# Fitting a nanobody to an acidic loop surface on S-adenosylmethionine decarboxylase

A surface that puts carboxylates beside proline and aromatic rings is an awkward one to cover. The rings offer nonpolar contact, but the acids are costly to strip of water unless they receive polar partners. That is the problem at this site on the S-adenosylmethionine decarboxylase proenzyme from Cellulomonadaceae.

Target sequence: MPTDQVNRNLVYVFDVSGGDPALLDDETTVRTCIAQVVDRAGLTPLGETSHRFAPQGFSMATLLAESHLAVHTWPEEGTAYLTLTTCRAPSSGSFEEDTRSLLRETFSAAGVTVRTLL

Starting nanobody: QVQLQESGGGLVQAGGSLRLSCAASGSISSFSNTGWYRQAPGKEREFVAAISRRGVPFYADSVKGRFTISRDNAKNTVYLQMNSLKPEDTAVYYCAVDLTSHRPPDYWGQGTQVTVSS

The predicted pose of the binder on its target:
């Protein structure tokens, strides 16, 4: 068994609360935010699938060379979450705070929390 | 168990207005979404409008600017004001509720016919 295997299951979960319903329901806003998260993380998108819900809400999953990212919004509750699984750690500890700030600004949110599973 | 009773349908000339009502047996302020769907002959049921627990309205693109959803919490009633009606608005209109942000709706009314004549 290799004893120096690189960690391949970094998981980040960002929870958005108190977000603007119109922004959370806007597909272009969500897609732009995801592209920025992926770019800031230095990850490579390979493909995606998405679904717009009625009355509201948007879900998207992005396949990455390094694993995957998913986003789900509930405009009716003012909430969303974003999960990022990756085998490559971002280069600095500022990724978590920078992504929290991006999500807060993007959705005009009251708060964003982050959890990591290592 | 939520019971829904629609009223206010009928025959109207193009360009006219109707107001639909949906009375609910439970507290409408506790439902994640309360709203309206419609089904024209030979077509699938489609979303029209909904109002969230927080009072935020959402509309299908085809009705934005012409229809207004509102609610009266004291009467446990949701209203759909339909202005500038067109023949393509002809359908059976169903009230529907979603209790906990599940998709699709949890409960449906019996429907009320709206017919828009040219």
């Amino acid at each position: 068994m290799p004893t120096d295997q690189v960690n391949r299951n970094l998981v980040y979960v960002f929870d958005v609360s108190g977000g603007d319903p119109a922004l959370l329901d806007d597909e272009t806003t969500v897609r732009t935010c995801i592209a920025q998260v992926v770019d800031r993380a230095g990850l490579t998108p390979l493909g995606e699938t998405s679904h717009r819900f009625a009355p509201q809400g948007f879900s998207m999953a992005t396949l990455l060379a390094e694993s995957h990212l998913a986003v789900h919004t509930w405009p009716e509750e003012g909430t969303a979450y974003l999960t990022l699984t990756t085998c490559r750690a971002p280069s600095s500890g500022s990724f978590e705070e920078d992504t929290r700030s991006l999500l807060r600004e993007t959705f005009s949110a009251a708060g964003v929390t982050v959890r990591t599973l290592l | 168990q939520v019971q829904l009773q629609e009223s206010g349908g009928g025959l109207v000339q193009a360009g006219g207005s109707l107001r639909l009502s949906c009375a609910a047996s439970g507290s409408i302020s506790s439902f994640s979404n309360t709203g309206w769907y419609r089904q024209a002959p030979g077509k699938e049921r489609e979303f029209v409008a909904a109002i969230s627990r927080r009072g935020v309205p959402f509309y299908a693109d085809s009705v934005k600017g012409r229809f207004t959803i509102s609610r009266d919490n004291a009467k446990n009633t949701v209203y759909l004001q339909m202005n500038s009606l067109k023949p393509e608005d002809t359908a059976v209109y169903y009230c529907a509720v979603d209790l906990t942000s599940h998709r699709p709706p949890d409960y449906w009314g019996q429907g009320t016919q709206v017919t828009v004549s040219s």

Numbering runs sequentially along each chain and follows no antibody scheme. The site centres on two target loops, Phe53 to Gly57 and Pro75 to Glu77, with Thr73 and Trp74 on a strand and Pro21 and Asp25 in helices. The nanobody meets it with all three CDRs and framework Phe47. Every structure and binding effect here, however plausible, is computed rather than measured.

## 1. S52N

S52N in CDR2 scores far below the starting design. The binder's Ser52 rests against the target's Glu76, and with asparagine there the complex cannot be placed reliably. Both side chains are polar, so the extra size is the likelier problem. Serine stays.

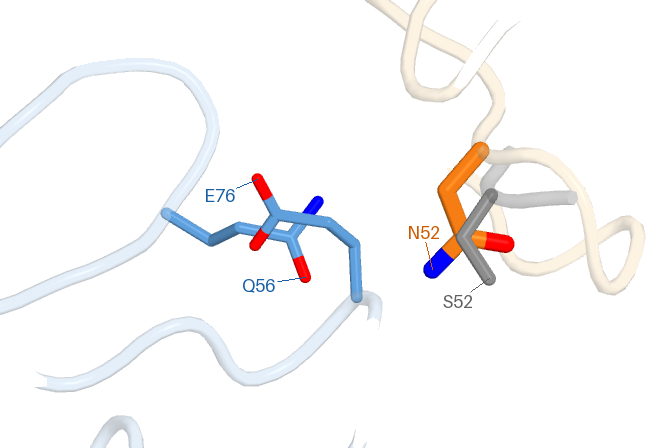
S52N beside the target's Gln56 and Glu76, with the old side chain in gray, the new one in orange and target residues in blue. Here and below, any dashes link polar atoms that lie close in one sampled model; only those that persist from model to model count as bonds in the text.

## 2. V56I

With V56I in CDR2, predicted affinity is essentially unchanged. Isoleucine lies against the target's Pro21 just as valine does, a natural pairing of aliphatic surfaces, while the binder's Phe58 loses touch with the target's Asp25. The added carbon finds no new partner, and the starting design remains the best so far.

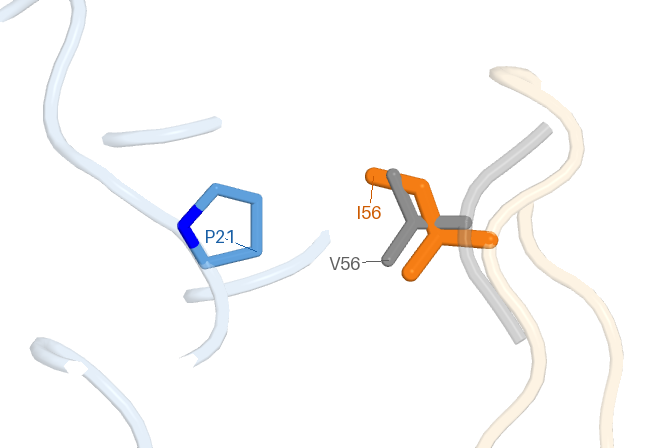
V56I with the target's Pro21.

## 3. F58W

The predicted effect of F58W, also in CDR2, is strongly negative. The original phenyl ring sits against the target's Asp25, Gln56 and Pro75, whereas the tryptophan variant has no dependable binding mode. An indole may be too broad for that space, and the mutation is dropped.

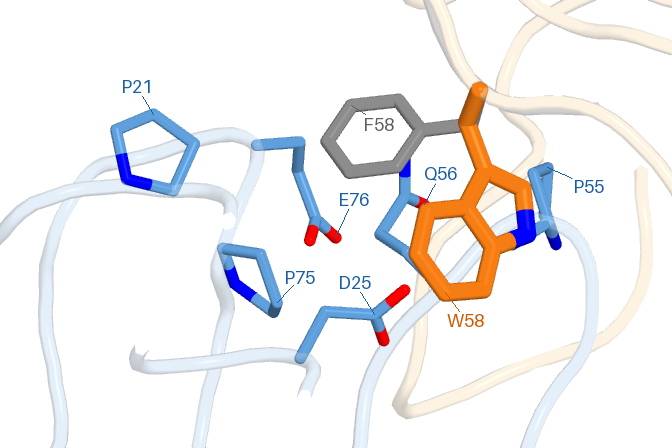
F58W overlaid on the earlier design's pose, with target residues including Asp25, Gln56 and Pro75.

## 4. F58L

F58L underperforms badly in silico and is discarded. Leucine keeps the position hydrophobic, yet the model can no longer settle on a complex. With a larger and a smaller replacement both faring poorly, the fit to the target's Gln56 and Pro75 seems to depend on the shape of the phenyl ring.

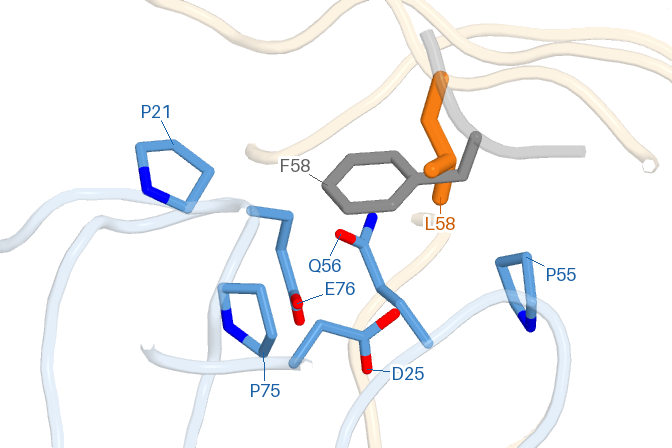
F58L among the target's Pro21, Asp25, Gln56 and Pro75.

## 5. N33L

N33L in CDR1 comes out far behind in the prediction. The binder's Asn33 touches the target's Pro55 and hydrogen-bonds to its Gln56. Leucine is similar in size but cannot make that bond, and the docking becomes uncertain. The amide probably suits this partly polar spot better, and it is retained.

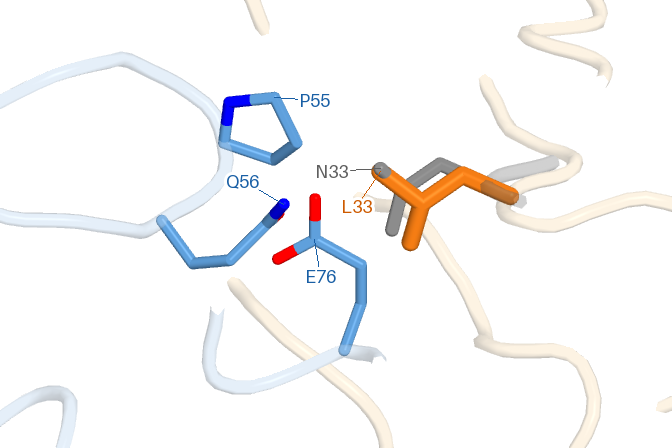
N33L near the target's Pro55, Gln56 and Glu76.

## 6. A50P

Predicted affinity decreases sharply with A50P in CDR2. The binder's Ala50 lays its methyl group against the target's Pro55, and no trustworthy complex emerges with proline. Proline adds bulk and removes a backbone NH, either of which could disturb a close fit. Alanine stays.

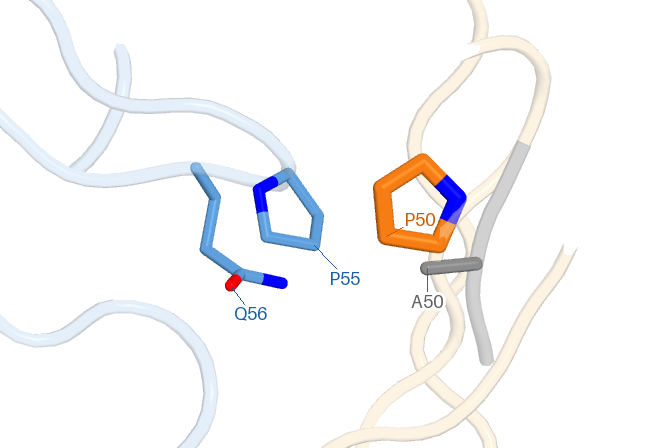
A50P overlaid on the earlier design's pose, beside the target's Pro55 and Gln56.

## 7. S52E

S52E scores far below the starting design, which still stands. The serine's contact with the target's Glu76 gives way to an unresolved binding mode. Charge repulsion may contribute, but neutral asparagine also does poorly here, so limited room is the explanation that fits both.

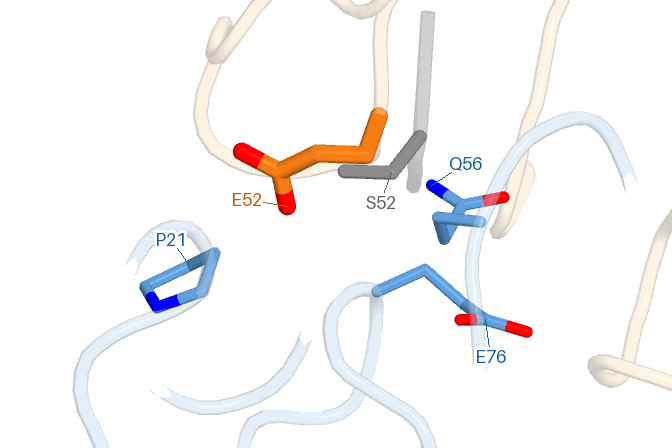
S52E with the target's Pro21, Gln56 and Glu76.

## 8. V56I and R103Q

Together, V56I in CDR2 and R103Q in CDR3 outperform the starting design by a wide margin in silico. Both are carried forward as the best design so far.

The binder's Arg103 originally lies against the target's Phe53, hydrogen-bonds to the Thr73 backbone and forms a salt bridge with Glu76. Gln103 makes no persistent contact. Instead, the neighbouring His102 takes over the target's Phe53 and Thr73, offering a flat ring to one and a hydrogen bond to the other. In CDR2, Ile56 keeps the target's Pro21, and both Ile56 and Phe58 now reach the target's Glu76. The binder's Ser32 and Ser101 lose their hydrogen bonds to the target's Glu77.

The prediction thus improves despite a lost salt bridge, perhaps because the loops seat better. V56I alone is neutral, which suggests that R103Q matters, but the latter is never tested alone and may need its partner.

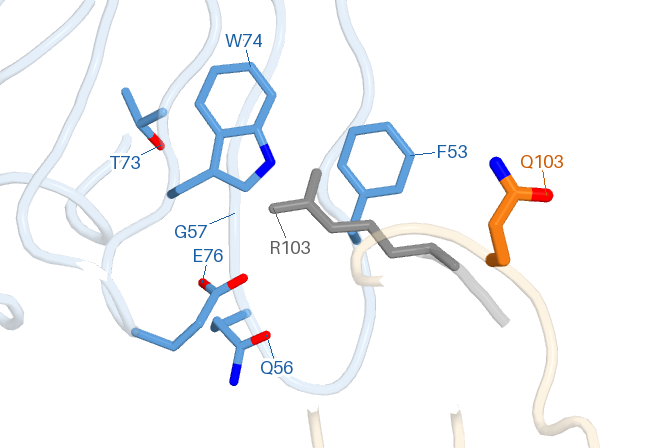
R103Q with target residues including Phe53, Thr73, Trp74 and Glu76.

## 9. S52N

On this new background, the predicted effect of S52N is again strongly negative. Ser52 of the binder still abuts the target's Glu76, and asparagine again leaves the complex poorly defined. The rearranged interface apparently offers no more room, so serine is kept.

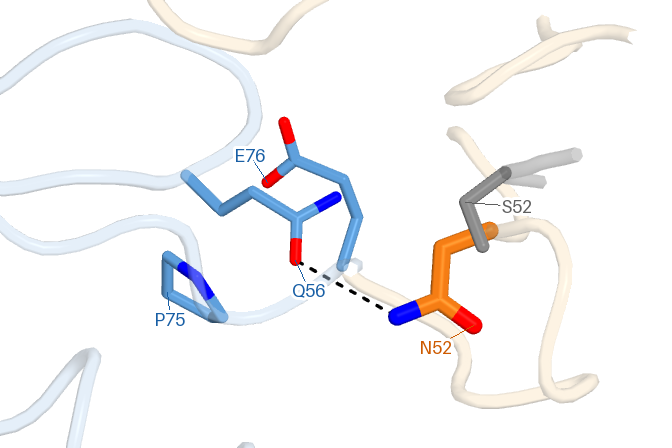
S52N near the target's Gln56, Pro75 and Glu76.

## 10. F58Y and S101D

F58Y with S101D in CDR3 comes out far behind the best design so far in the prediction, and neither is kept. The binder's Phe58 and Ser101 both contact the target's Glu76, the serine through a hydrogen bond, and the variant has no reliable placement. Aspartate would face that acid with a like charge, and tyrosine adds a hydroxyl to a closely surrounded ring. Either could be responsible.

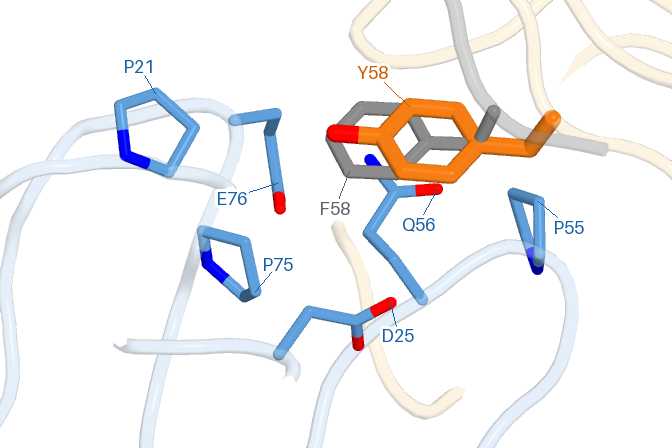
F58Y among the target's Asp25, Gln56, Pro75 and Glu76.

## 11. F58Y and H102M

Pairing F58Y with H102M in CDR3 decreases predicted affinity greatly. The binder's His102 lies against the target's Phe53 and Trp74 while bonding to the Thr73 backbone. Methionine could cover aromatic surface but is a poor substitute for that polar link. No convincing complex forms, and the pair is dropped without showing which mutation is at fault.

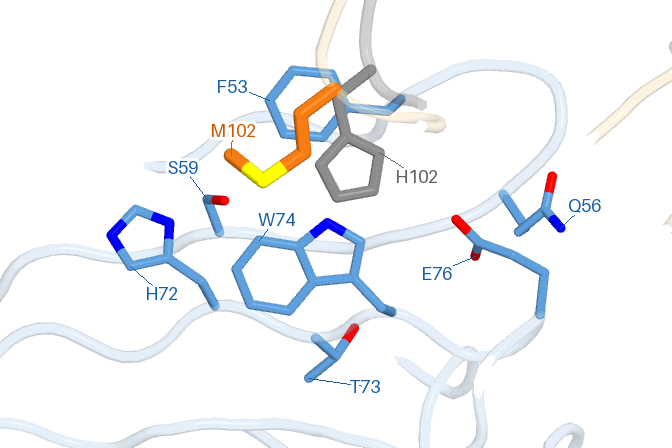
H102M with target residues including Phe53, Thr73 and Trp74.

## 12. F58N and H102I

The combination of F58N and H102I underperforms heavily in silico and is set aside. The binder gives up the ring that meets the target's Pro75 and the ring that meets its Phe53 and Trp74. Losing both flat surfaces plausibly explains why the docking is unresolved, though their shares cannot be separated.

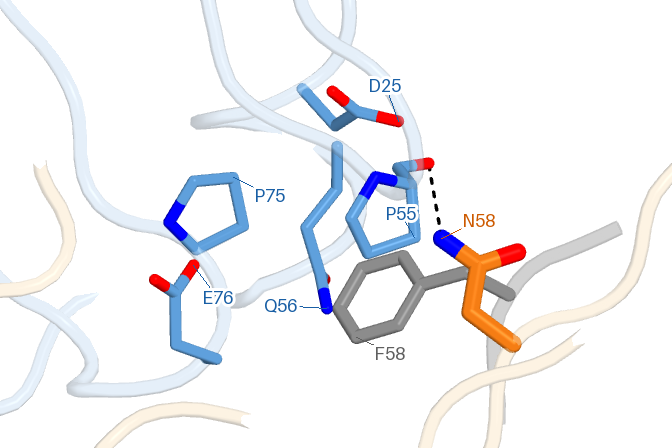
F58N with the target's Asp25, Pro55, Gln56, Pro75 and Glu76.

## 13. D98S

D98S in CDR3 scores about level with the best design so far and is not adopted. The binder's Asp98 only grazes the target's Pro55, and serine makes no lasting contact. Removing a negative charge near an acidic site might seem helpful, but this one is probably too peripheral to matter.

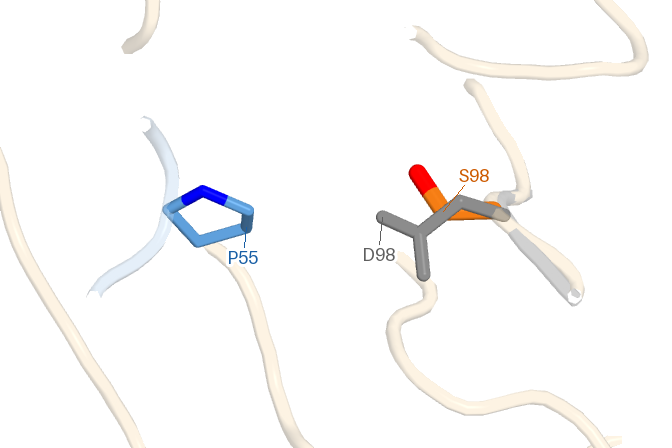
D98S with the target's Pro55.

## 14. D98E and H102G

For D98E with H102G, the predicted effect is large and negative. The binder's Asp98 has only marginal contact with the target's Pro55, whereas His102 engages the target's Phe53, Thr73 and Trp74. Glycine removes that side chain and loosens the loop, making it the likelier cause of the uncertain docking, although a longer acid could also interfere. Neither is retained.

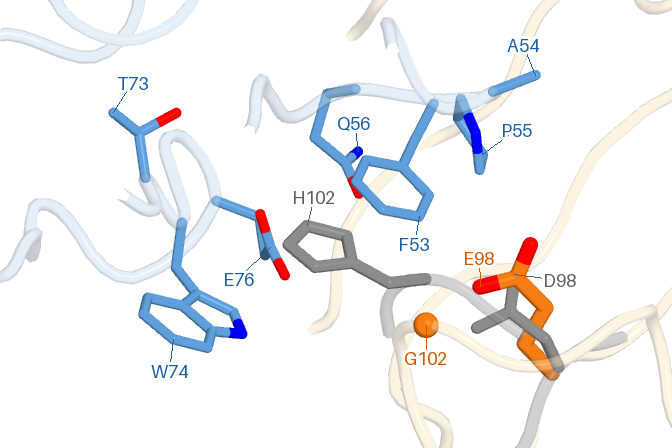
H102G and D98E overlaid on the earlier design's pose, with target residues including Phe53, Pro55, Thr73 and Trp74.

## 15. R54K and F58Y

Predicted affinity decreases with R54K and F58Y, both in CDR2, though less drastically. The binder's Arg54 rests against the target's Glu77, while lysine merely brushes Glu76 and Glu77. Tyr58 keeps the target's Gln56 and picks up Pro55, but loses Asp25, Pro75 and Glu76. The binder's Ile56 also lets go of the target's Glu76. CDR2 appears to loosen its hold on the acidic loop through one or both changes, and the pair is rejected.

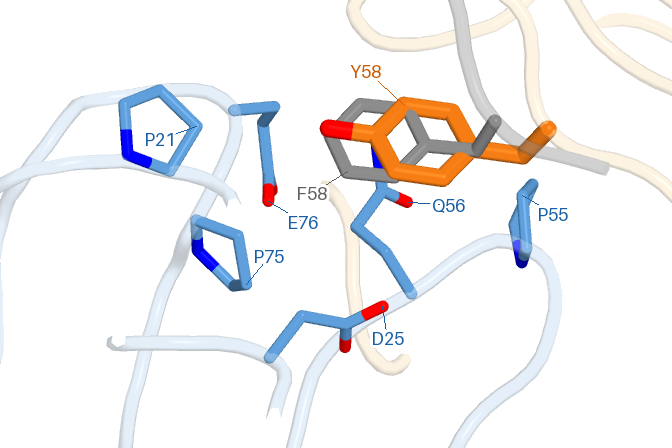
F58Y with target residues including Asp25, Pro55, Gln56 and Pro75.

## 16. N33F and H102S

N33F with H102S scores far below the best design so far, which stays unchanged. Phenylalanine replaces the amide that meets the target's Pro55 and Gln56, and serine is probably too short to cover the target's Phe53 and Trp74 as histidine does. The model finds no secure arrangement, and either change could account for that.

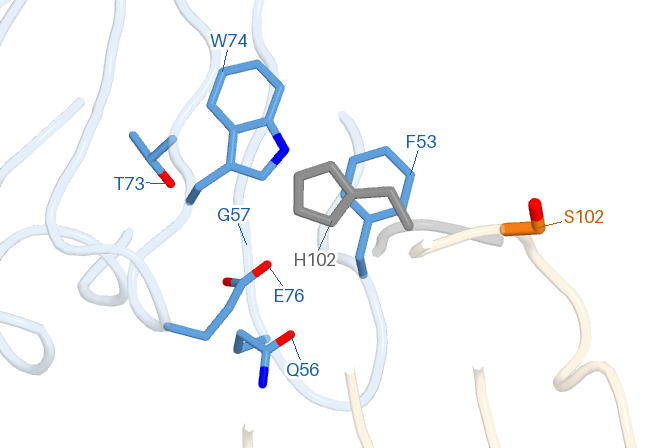
H102S overlaid on the earlier design's pose, with target residues including Phe53, Thr73 and Trp74.

## 17. S32V

S32V in CDR1 comes out ahead in the prediction and joins the best design so far. The binder's Ser32, without its hydrogen bond to the target's Glu77 since step 8, only skims the target's Glu76. Valine sits properly against that glutamate. Glutamate has methylene groups as well as a charge, and covering them is a plausible source of the gain.

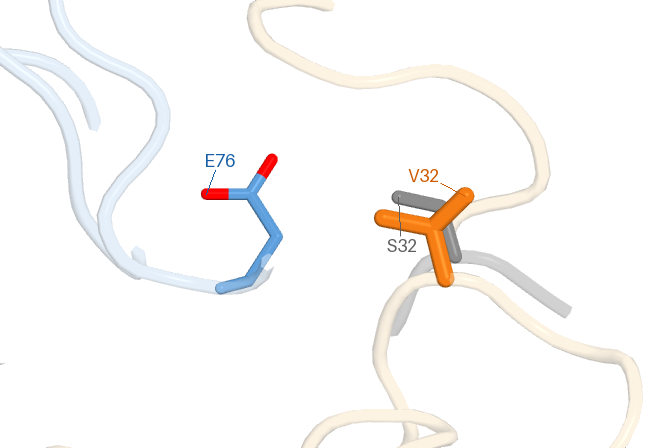
S32V with the target's Glu76.

## 18. N33S and S101P

N33S with S101P underperforms severely in silico, and neither is carried forward. The binder's Asn33 lies against the target's Pro55, which the shorter serine hardly reaches. Pro101 gains contact with the target's Trp74 but gives up Ser101's hydrogen bond to the target's Glu76. The new nonpolar contact apparently cannot repay the combined losses.

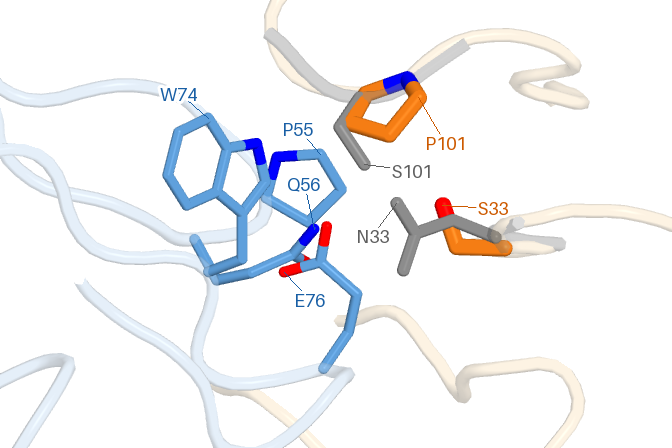
S101P and N33S with the target's Pro55, Gln56, Trp74 and Glu76.

## What this target wants from a binder

The best design overall carries S32V, V56I and R103Q. It scores far above the start, and its interface is predicted with confidence.

Final nanobody: QVQLQESGGGLVQAGGSLRLSCAASGSISSFVNTGWYRQAPGKEREFVAAISRRGIPFYADSVKGRFTISRDNAKNTVYLQMNSLKPEDTAVYYCAVDLTSHQPPDYWGQGTQVTVSS

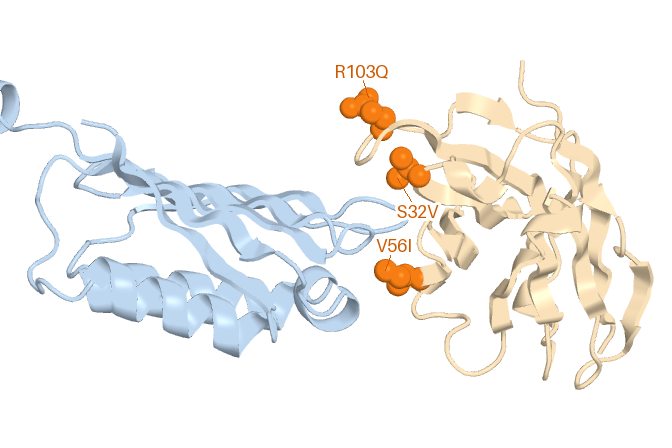
The final complex, with the target in pale blue, the binder in pale orange and side chains that differ from the start as orange spheres.

The predictions favor surrounding the target's Glu76 with close-fitting side chains: the binder's Val32, Ser52, Ile56 and Phe58, with Ser101 supplying a hydrogen bond. The target's Glu77 takes the charged partners, forming salt bridges with the binder's Arg53 and Arg54.

The target's rings are matched by shape. Its Pro55 is covered by the binder's Asn33, Phe47 and Ala50, its Pro21 by Ile56, and its Pro75 by Phe58. The binder's His102 combines a ring for the target's Phe53 and Trp74 with a hydrogen bond to the Thr73 backbone, an arrangement seen once the binder carries Ile56 and Gln103.

The predictions argue against enlarging the binder's Ser52, putting proline at 50, leucine at 33, or anything tried in place of Phe58. Replacing His102 or Ser101 also looks risky, although that evidence comes only from paired mutations. Overall, they favor compact nonpolar contact and well-placed hydrogen bonds, without requiring a salt bridge to every acid.